Researcher: The target is a thioredoxin-like fold domain-containing protein from a candidate division WOR-3 bacterium: MISFFVFGKEGCPICKKVYHKIEYFKNSYLPESEITYYDMETVDGLAEGAYRDISEVPTVVLEKDGKELARWIKVPPTYKKLREILGI

The starting nanobody is: QVQLQESGGGLVQPGGSLRLSCAASGSISRFNLMGWYRQDPGKGRELVALISRRGVTIYAGSVKGRFTISRDNAKNTVYLEMSSLKPEDTAVYYCNADPLYARSPDEQFWGQGTQVTVSS

Modelled complex:
């Protein structure tokens, strides 16, 4: 199971752009995967961020079978990079 | 900047084994993904194996079951154990590392390469 987590906050317009970039990739190449946006200014988003040691936004976390495969802090991954590591 | 140095390449007979090492000049705990690529002359580099900070591994289909990647953060070193080597594994093998805090989407570090030749 491939899961994308995008950590952001309200008032961070670049964070939503990153989310939409990853969402478009997911819908185009991995429709069976999941994507979740966590707002670090909410209780749940802060807790998820603390669990994963998120300190800056935007941060993209890619998990495979519940384990972190990679993360990208501030500078999101290219589609080429994502396809390479996922073998697609 | 971080420097990556490969070692362990050489000439080996088909069916043989080699262990490649990639020593980093700095702490590898700061890297996102590390791994190995290989290249024949005149061709692009192809992915061989990747290992994440959390130890999640990815292998190219052509090497799965024969190669094992590992990382030792205390020694700042990534290893590739190669077994059941075939002539088609002949290539220059490059160590690669992606930083956690990249300055651009394409920032990554490469070693100088080590030759692996599988021939009778």
């Amino acid at each position: 199971m491939i899961s994308f987590f995008v950590f952001g906050k309200e008032g961070c317009p670049i964070c939503k752009k990153v989310y939409h970039k990853i969402e478009y990739f997911k819908n185009s190449y991995l429709p069976e995967s999941e994507i979740t946006y966590y707002d670090m200014e909410t209780v749940d988003g802060l807790a998820e961020g603390a669990y994963r040691d998120i300190s800056e936004v935007p941060t993209v976390v890619l998990e495979k079978d519940g384990k972190e495969l990679a993360r990208w802090i501030k500078v999101p991954p290219t589609y080429k990079k994502l396809r390479e590591i996922l073998g697609i | 900047q971080v420097q990556l140095q490969e070692s362990g390449g050489g000439l080996v007979q088909p069916g043989g084994s080699l262990r490649l090492s990639c020593a980093a000049s700095g702490s590898i705990s700061r890297f996102n993904l590390m791994g190995w690529y290989r290249q024949d002359p005149g061709k692009g580099r192809e992915l061989v194996a990747l290992i994440s900070r959390r130890g999640v591994t990815i292998y190219a289909g052509s090497v799965k079951g024969r190669f094992t990647i590992s990382r030792d953060n205390a020694k700042n070193t990534v290893y590739l154990e190669m077994s059941s080597l075939k002539p088609e594994d002949t290539a220059v093998y490059y160590c690669n590392a992606d930083p956690l805090y990249a300055r651009s989407p394409d920032e990554q570090f490469w070693g100088q390469g080590t030759q692996v030749t599988v021939s009778s």

How does it sit?

Modeller: Structures and outcomes here are all computed predictions, with nothing measured in a lab. Numbering is sequential along each chain.

The binder lies across the target's strand from K67 to I73. Binder N32 and S52 hydrogen-bond to its backbone, while L33, V56 and I58 gather around target L69. On a nearby helix, target K81 pairs with binder D98, and target E84 hydrogen-bonds to binder Y37.

Researcher: What does R54->F + Y101->N do to this binder?

Modeller: R54 grazes target E68, and Y101 rests on target I73. Predicted binding is stronger, so this becomes the reference, the design that further mutations build on. F54 packs against E68, while N101 only brushes target E56 and I73. The new packing may outweigh the lost contact, though neither mutation is tested alone.

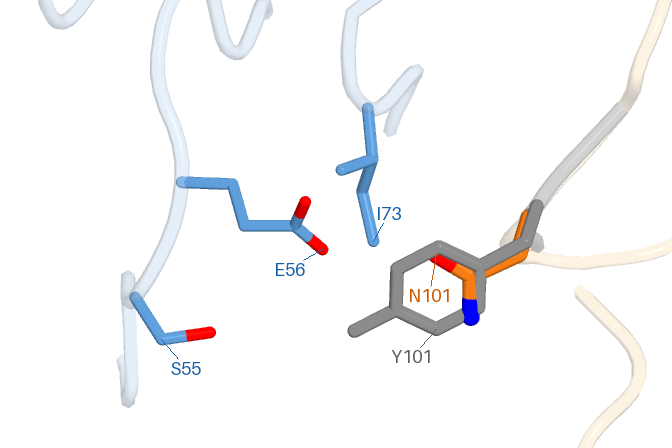
Y101->N beside target E56 and I73, with the old side chain gray, the new one orange and target residues blue. In every panel, a dashed line is a polar contact in that particular model; the text goes by what most predictions agree on, which may be fewer bonds.

Researcher: And I58->G + L100->A?

Modeller: I58 lies against target L69, and L100 against target R71. The pair is predicted to diminish binding sharply, and no reliable pose emerges. Shrinking both side chains probably removes too much nonpolar contact.

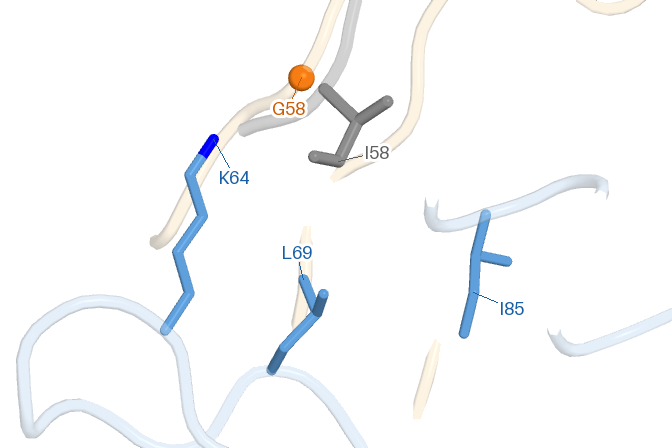
I58->G overlaid on the reference pose, near target K64, L69 and I85.

Researcher: What about S52->Y + P105->W + D106->R?

Modeller: S52 bonds to the backbone of target E68, P105 sits on target V75, and D106 skims target T78. Predicted binding is much weaker. The binder's placement is uncertain, but three bigger side chains could crowd the interface.

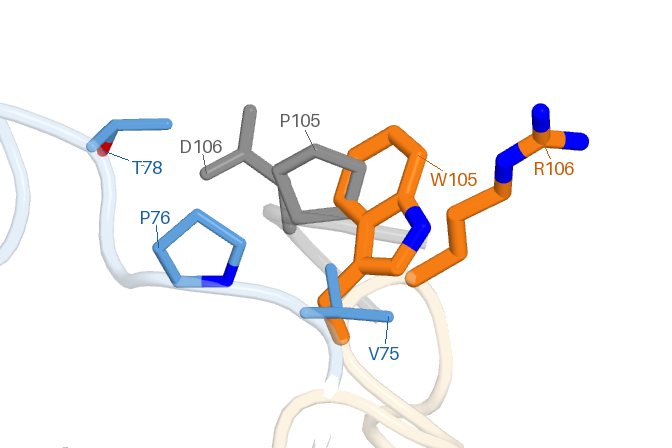
P105->W + D106->R overlaid on the reference pose, near target V75, P76 and T78.

Researcher: How does L33->I + V56->F fare?

Modeller: L33 contacts target L69, A70 and I85, and V56 contacts target K67 and L69. Binding is predicted to be far weaker. The binder relocates, putting I33 on target L46 and F56 on target M40, S55 and E56. Both replacements are hydrophobic, so shape may matter at the original patch.

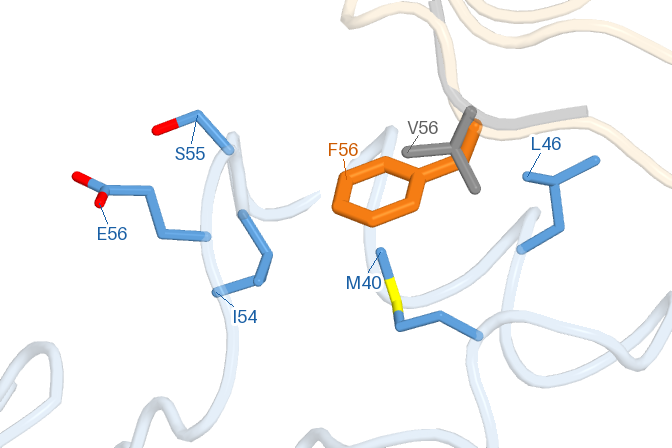
V56->F near target M40, S55 and E56, with the reference binder overlaid on the variant's pose.

Researcher: And S52->Y + F54->H + I58->V?

Modeller: These three residues cover target E68 and L69. The trial greatly diminishes predicted binding and leaves no dependable pose. Tyrosine may not fit where serine meets the backbone, though the other mutations could contribute.

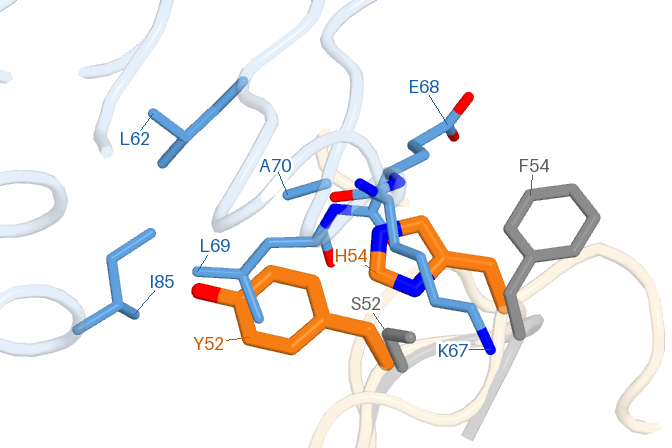
S52->Y + F54->H overlaid on the reference pose, near target K67, E68 and L69.

Researcher: What happens with F54->M + D98->L + D106->G?

Modeller: F54 leans on target E68, D98 forms a salt bridge with target K81, and D106 just reaches target T78. Predicted binding is weaker. In a different pose, M54 meets target D53 and S55, L98 grazes target A47, and G106 has no consistent partner. Losing the salt bridge plausibly loosens the original placement.

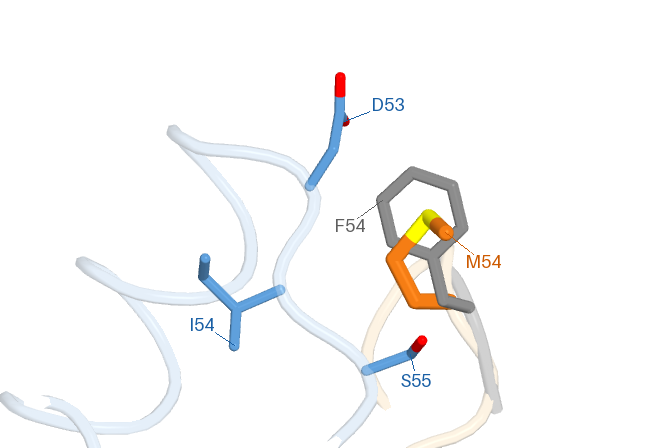
F54->M near target D53, I54 and S55, with the reference binder overlaid on the variant's pose.

Researcher: And S52->A + L100->I + A102->D?

Modeller: S52 bonds to target E68, L100 rests on target R71, and A102 brushes target V75. Modelled binding is much weaker, with no trustworthy pose. Alanine lacks serine's hydrogen-bonding hydroxyl, which is one possible cause.

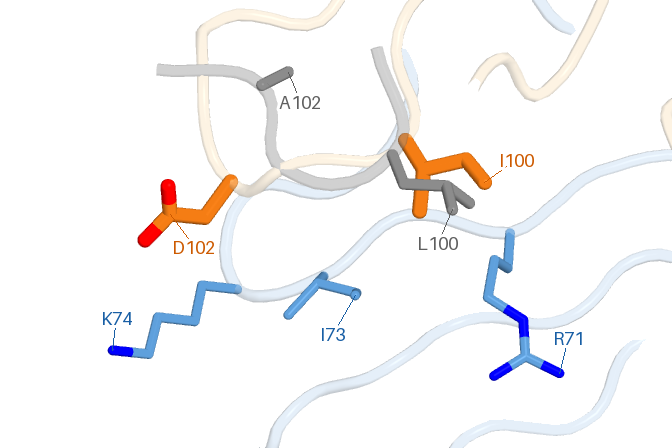
L100->I + A102->D near target R71, I73 and K74.

Researcher: What about N32->T + F54->M + A102->V?

Modeller: N32 touches target A70 and bonds to the backbone of target R71. F54 covers target E68, and A102 skims target V75. Together the mutations are predicted to diminish binding greatly. The pose is unresolved, but threonine may be too short to keep asparagine's bond.

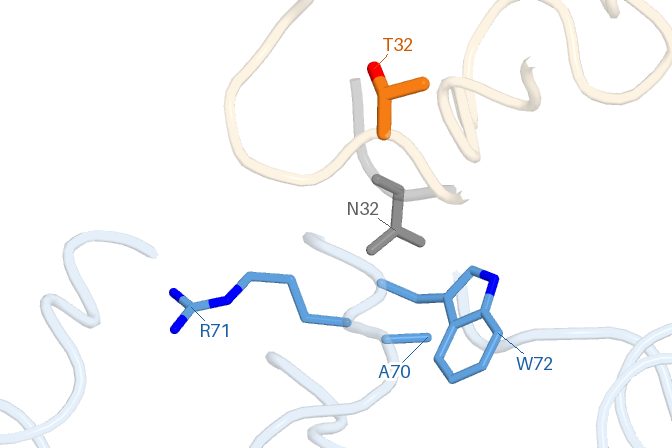
N32->T near target A70, R71 and W72.

Researcher: How about L33->F + F54->R?

Modeller: L33 nestles among target L69, A70 and I85, with F54 on target E68. Predicted binding comes out weaker. F33 keeps the same partners, R54 forms a salt bridge with E68, and binder L100 and N101 gain contact with target I73. However, binder S52 loses its backbone bond, and both it and binder I58 leave L69. The larger ring may push their loop, CDR2, off the strand.

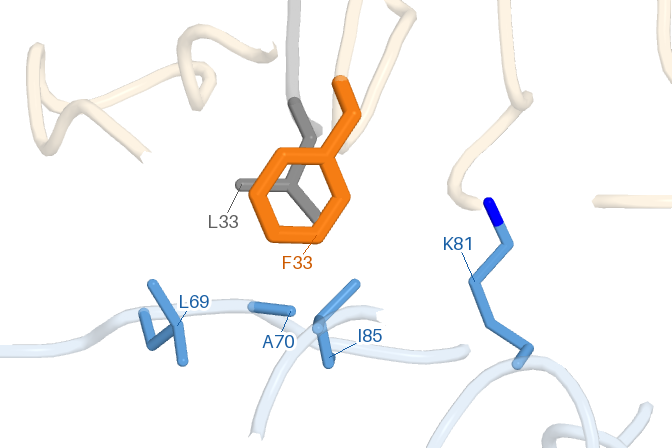
L33->F among target L69, A70, K81 and I85.

Researcher: And N32->D + N101->I?

Modeller: N32 bonds to the backbone of target R71, while N101 hardly reaches target E56 and I73. Predicted binding is far weaker, and no clear pose forms. Aspartate's side chain cannot donate a hydrogen bond as asparagine's can, which might explain the loss.

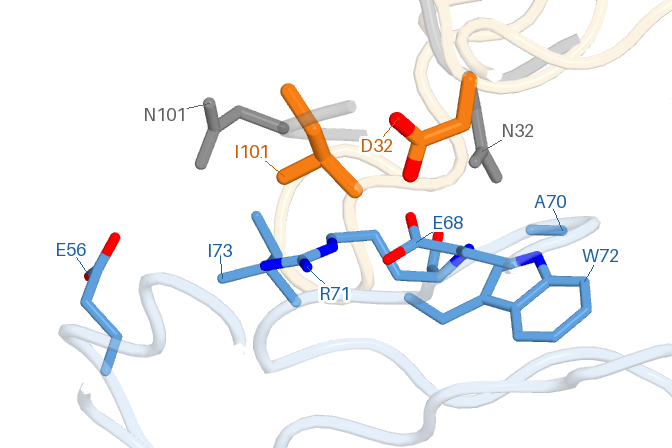
N32->D + N101->I overlaid on the reference pose, near target A70, R71 and I73.

Researcher: What does S52->R + N101->S do?

Modeller: S52 sits against target E68 and L69, and N101 lightly touches target E56 and I73. This is predicted to diminish binding steeply, so the reference still carries only R54->F + Y101->N. Without a reliable pose, I can only infer that arginine is too long for serine's place.

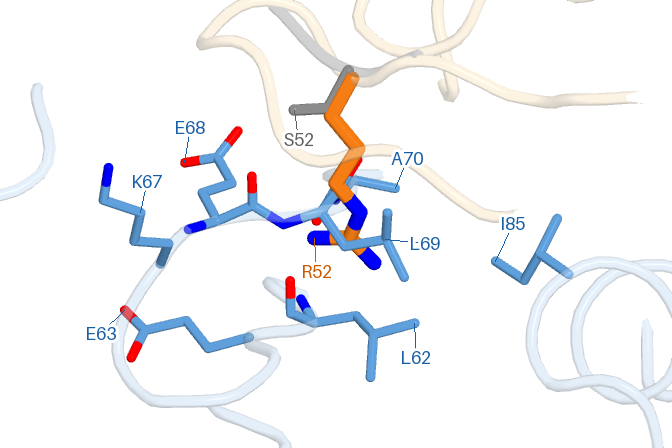
S52->R overlaid on the reference pose, near target E68, L69 and A70.

Researcher: And V56->D + D98->E + N101->Y?

Modeller: V56 lies on target K67 and L69, D98 pairs with target K81, and N101 grazes target E56 and I73. The set is predicted to boost binding and becomes the reference. D56 keeps only K67, E98 retains the salt bridge and adds a hydrogen bond to target W72, and Y101 again covers I73.

Binder L47, L100 and D106 gain contacts with target E84, I73 and T78, respectively, while binder L33 leaves L69 and S52 loses its backbone bond. Glutamate's reach and the restored ring may outweigh those losses.

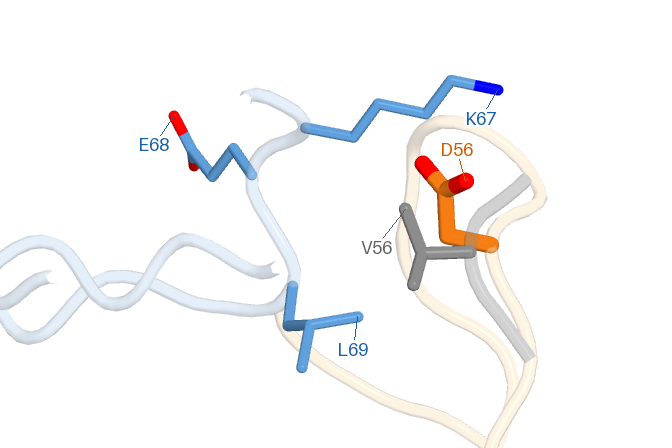
V56->D near target K67, E68 and L69.

Researcher: What about D56->V + Q108->E?

Modeller: D56 rests on target K67, and Q108 only brushes target K81. Predicted binding is stronger, and both mutations carry forward. V56 contacts target K67 and L69, and E108 forms a salt bridge with K81. Binder L33 regains L69, S52 recovers its backbone bond, and L50 meets target I85, though binder L47 leaves target E84. Restored nonpolar packing and the added charge pair could both help.

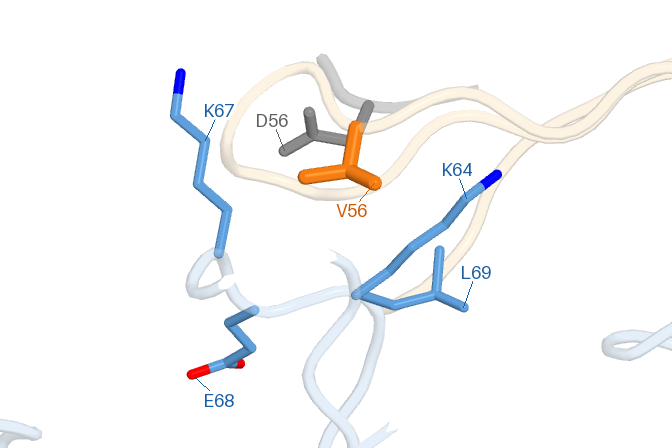
D56->V near target K64, K67, E68 and L69.

Researcher: And S52->R + R53->Y + L100->Q?

Modeller: S52 bonds to the backbone of target E68, R53 pairs with that residue's charge, and L100 spans target R71 and I73. Binding is predicted to be much weaker than the reference's. No pose is dependable, but the mutations could disrupt all these contacts at once.

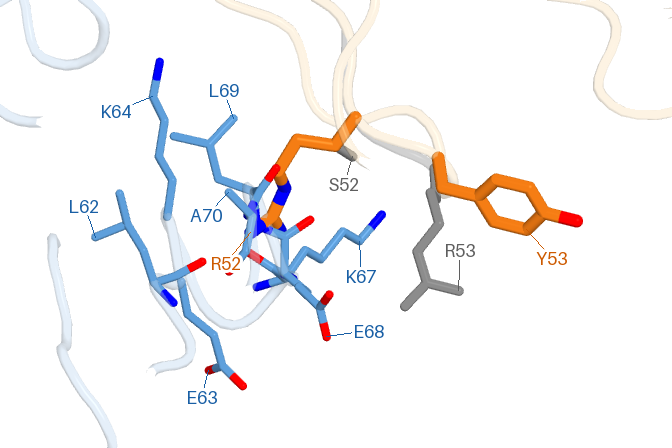
S52->R + R53->Y overlaid on the reference pose, near target K67, E68 and L69.

Researcher: How does T57->S + L100->I + R103->Y fare?

Modeller: T57 skims target K64, L100 lies across target R71 and I73, and R103 grazes target V75. The trial sharply diminishes predicted binding. S57 has no lasting contact, I100 only brushes I73, and Y103 still just reaches V75. Isoleucine branches closer to the backbone than leucine and may fit poorly, although its effect is not isolated.

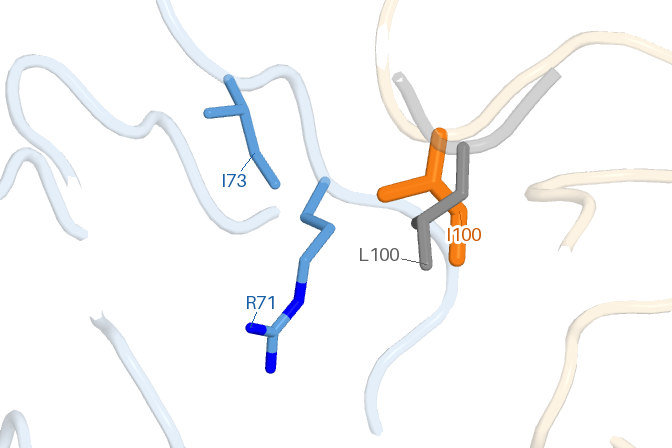
L100->I near target R71 and I73.

Researcher: And N32->L + R53->E?

Modeller: N32 bonds to the backbone of target R71. R53 pairs with target E68, but also lies near the like charge of R71. Predicted binding is far weaker, with the placement uncertain. Leucine's side chain cannot hydrogen-bond, and glutamate probably repels E68.

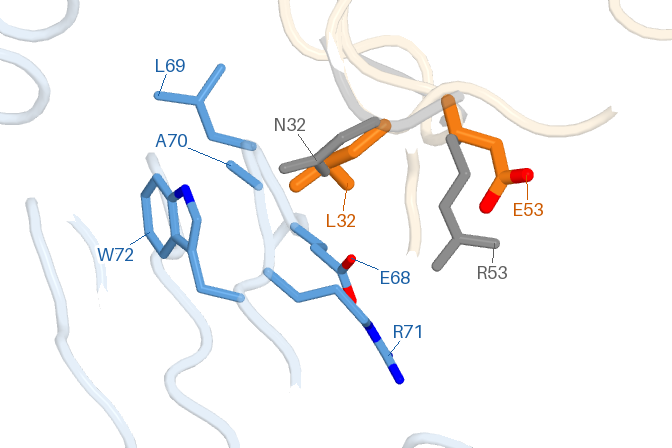
N32->L + R53->E overlaid on the reference pose, near target E68, A70 and R71.

Researcher: Which design comes out best overall?

Modeller: The one carrying R54->F + D98->E + Q108->E, with V56 and Y101 back as they began. Its predicted binding is far stronger than the starting design's, and its interface is modelled with confidence: QVQLQESGGGLVQPGGSLRLSCAASGSISRFNLMGWYRQDPGKGRELVALISRFGVTIYAGSVKGRFTISRDNAKNTVYLEMSSLKPEDTAVYYCNAEPLYARSPDEEFWGQGTQVTVSS

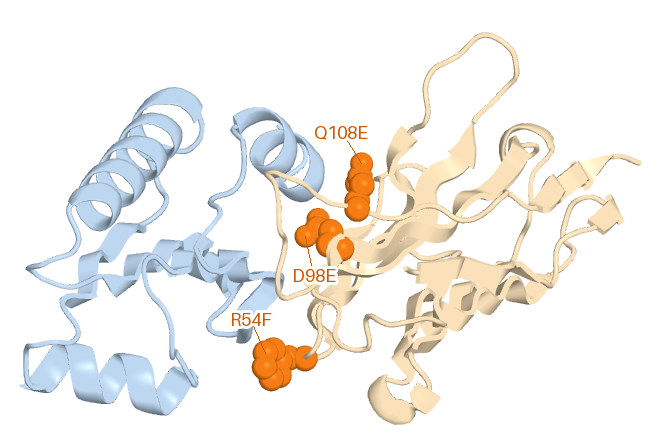
The whole final complex, target pale blue and binder pale orange, with side chains that differ from the start as orange spheres.

Researcher: What does this target want from a binder?

Modeller: The predictions favor compact polar side chains, binder N32 and S52, that hydrogen-bond to the target strand's backbone. They favor aliphatic L33, L50, V56 and I58 over the target's L69 and I85 patch, with binder R53 and F54 at target E68. Binder L100, Y101 and P105 supply packing along target R71, I73 and V75. Acidic E98 and E108 pair with target K81, while binder D106 and Y37 hydrogen-bond to target T78 and E84.

They disfavor designs with bulk at binder position 52, reshaped leucines at 33 or 100, a smaller residue at 58, a replaced N32, or lost charge pairs at 53 and 98. Every trial combines mutations, so these preferences for single positions remain inferences.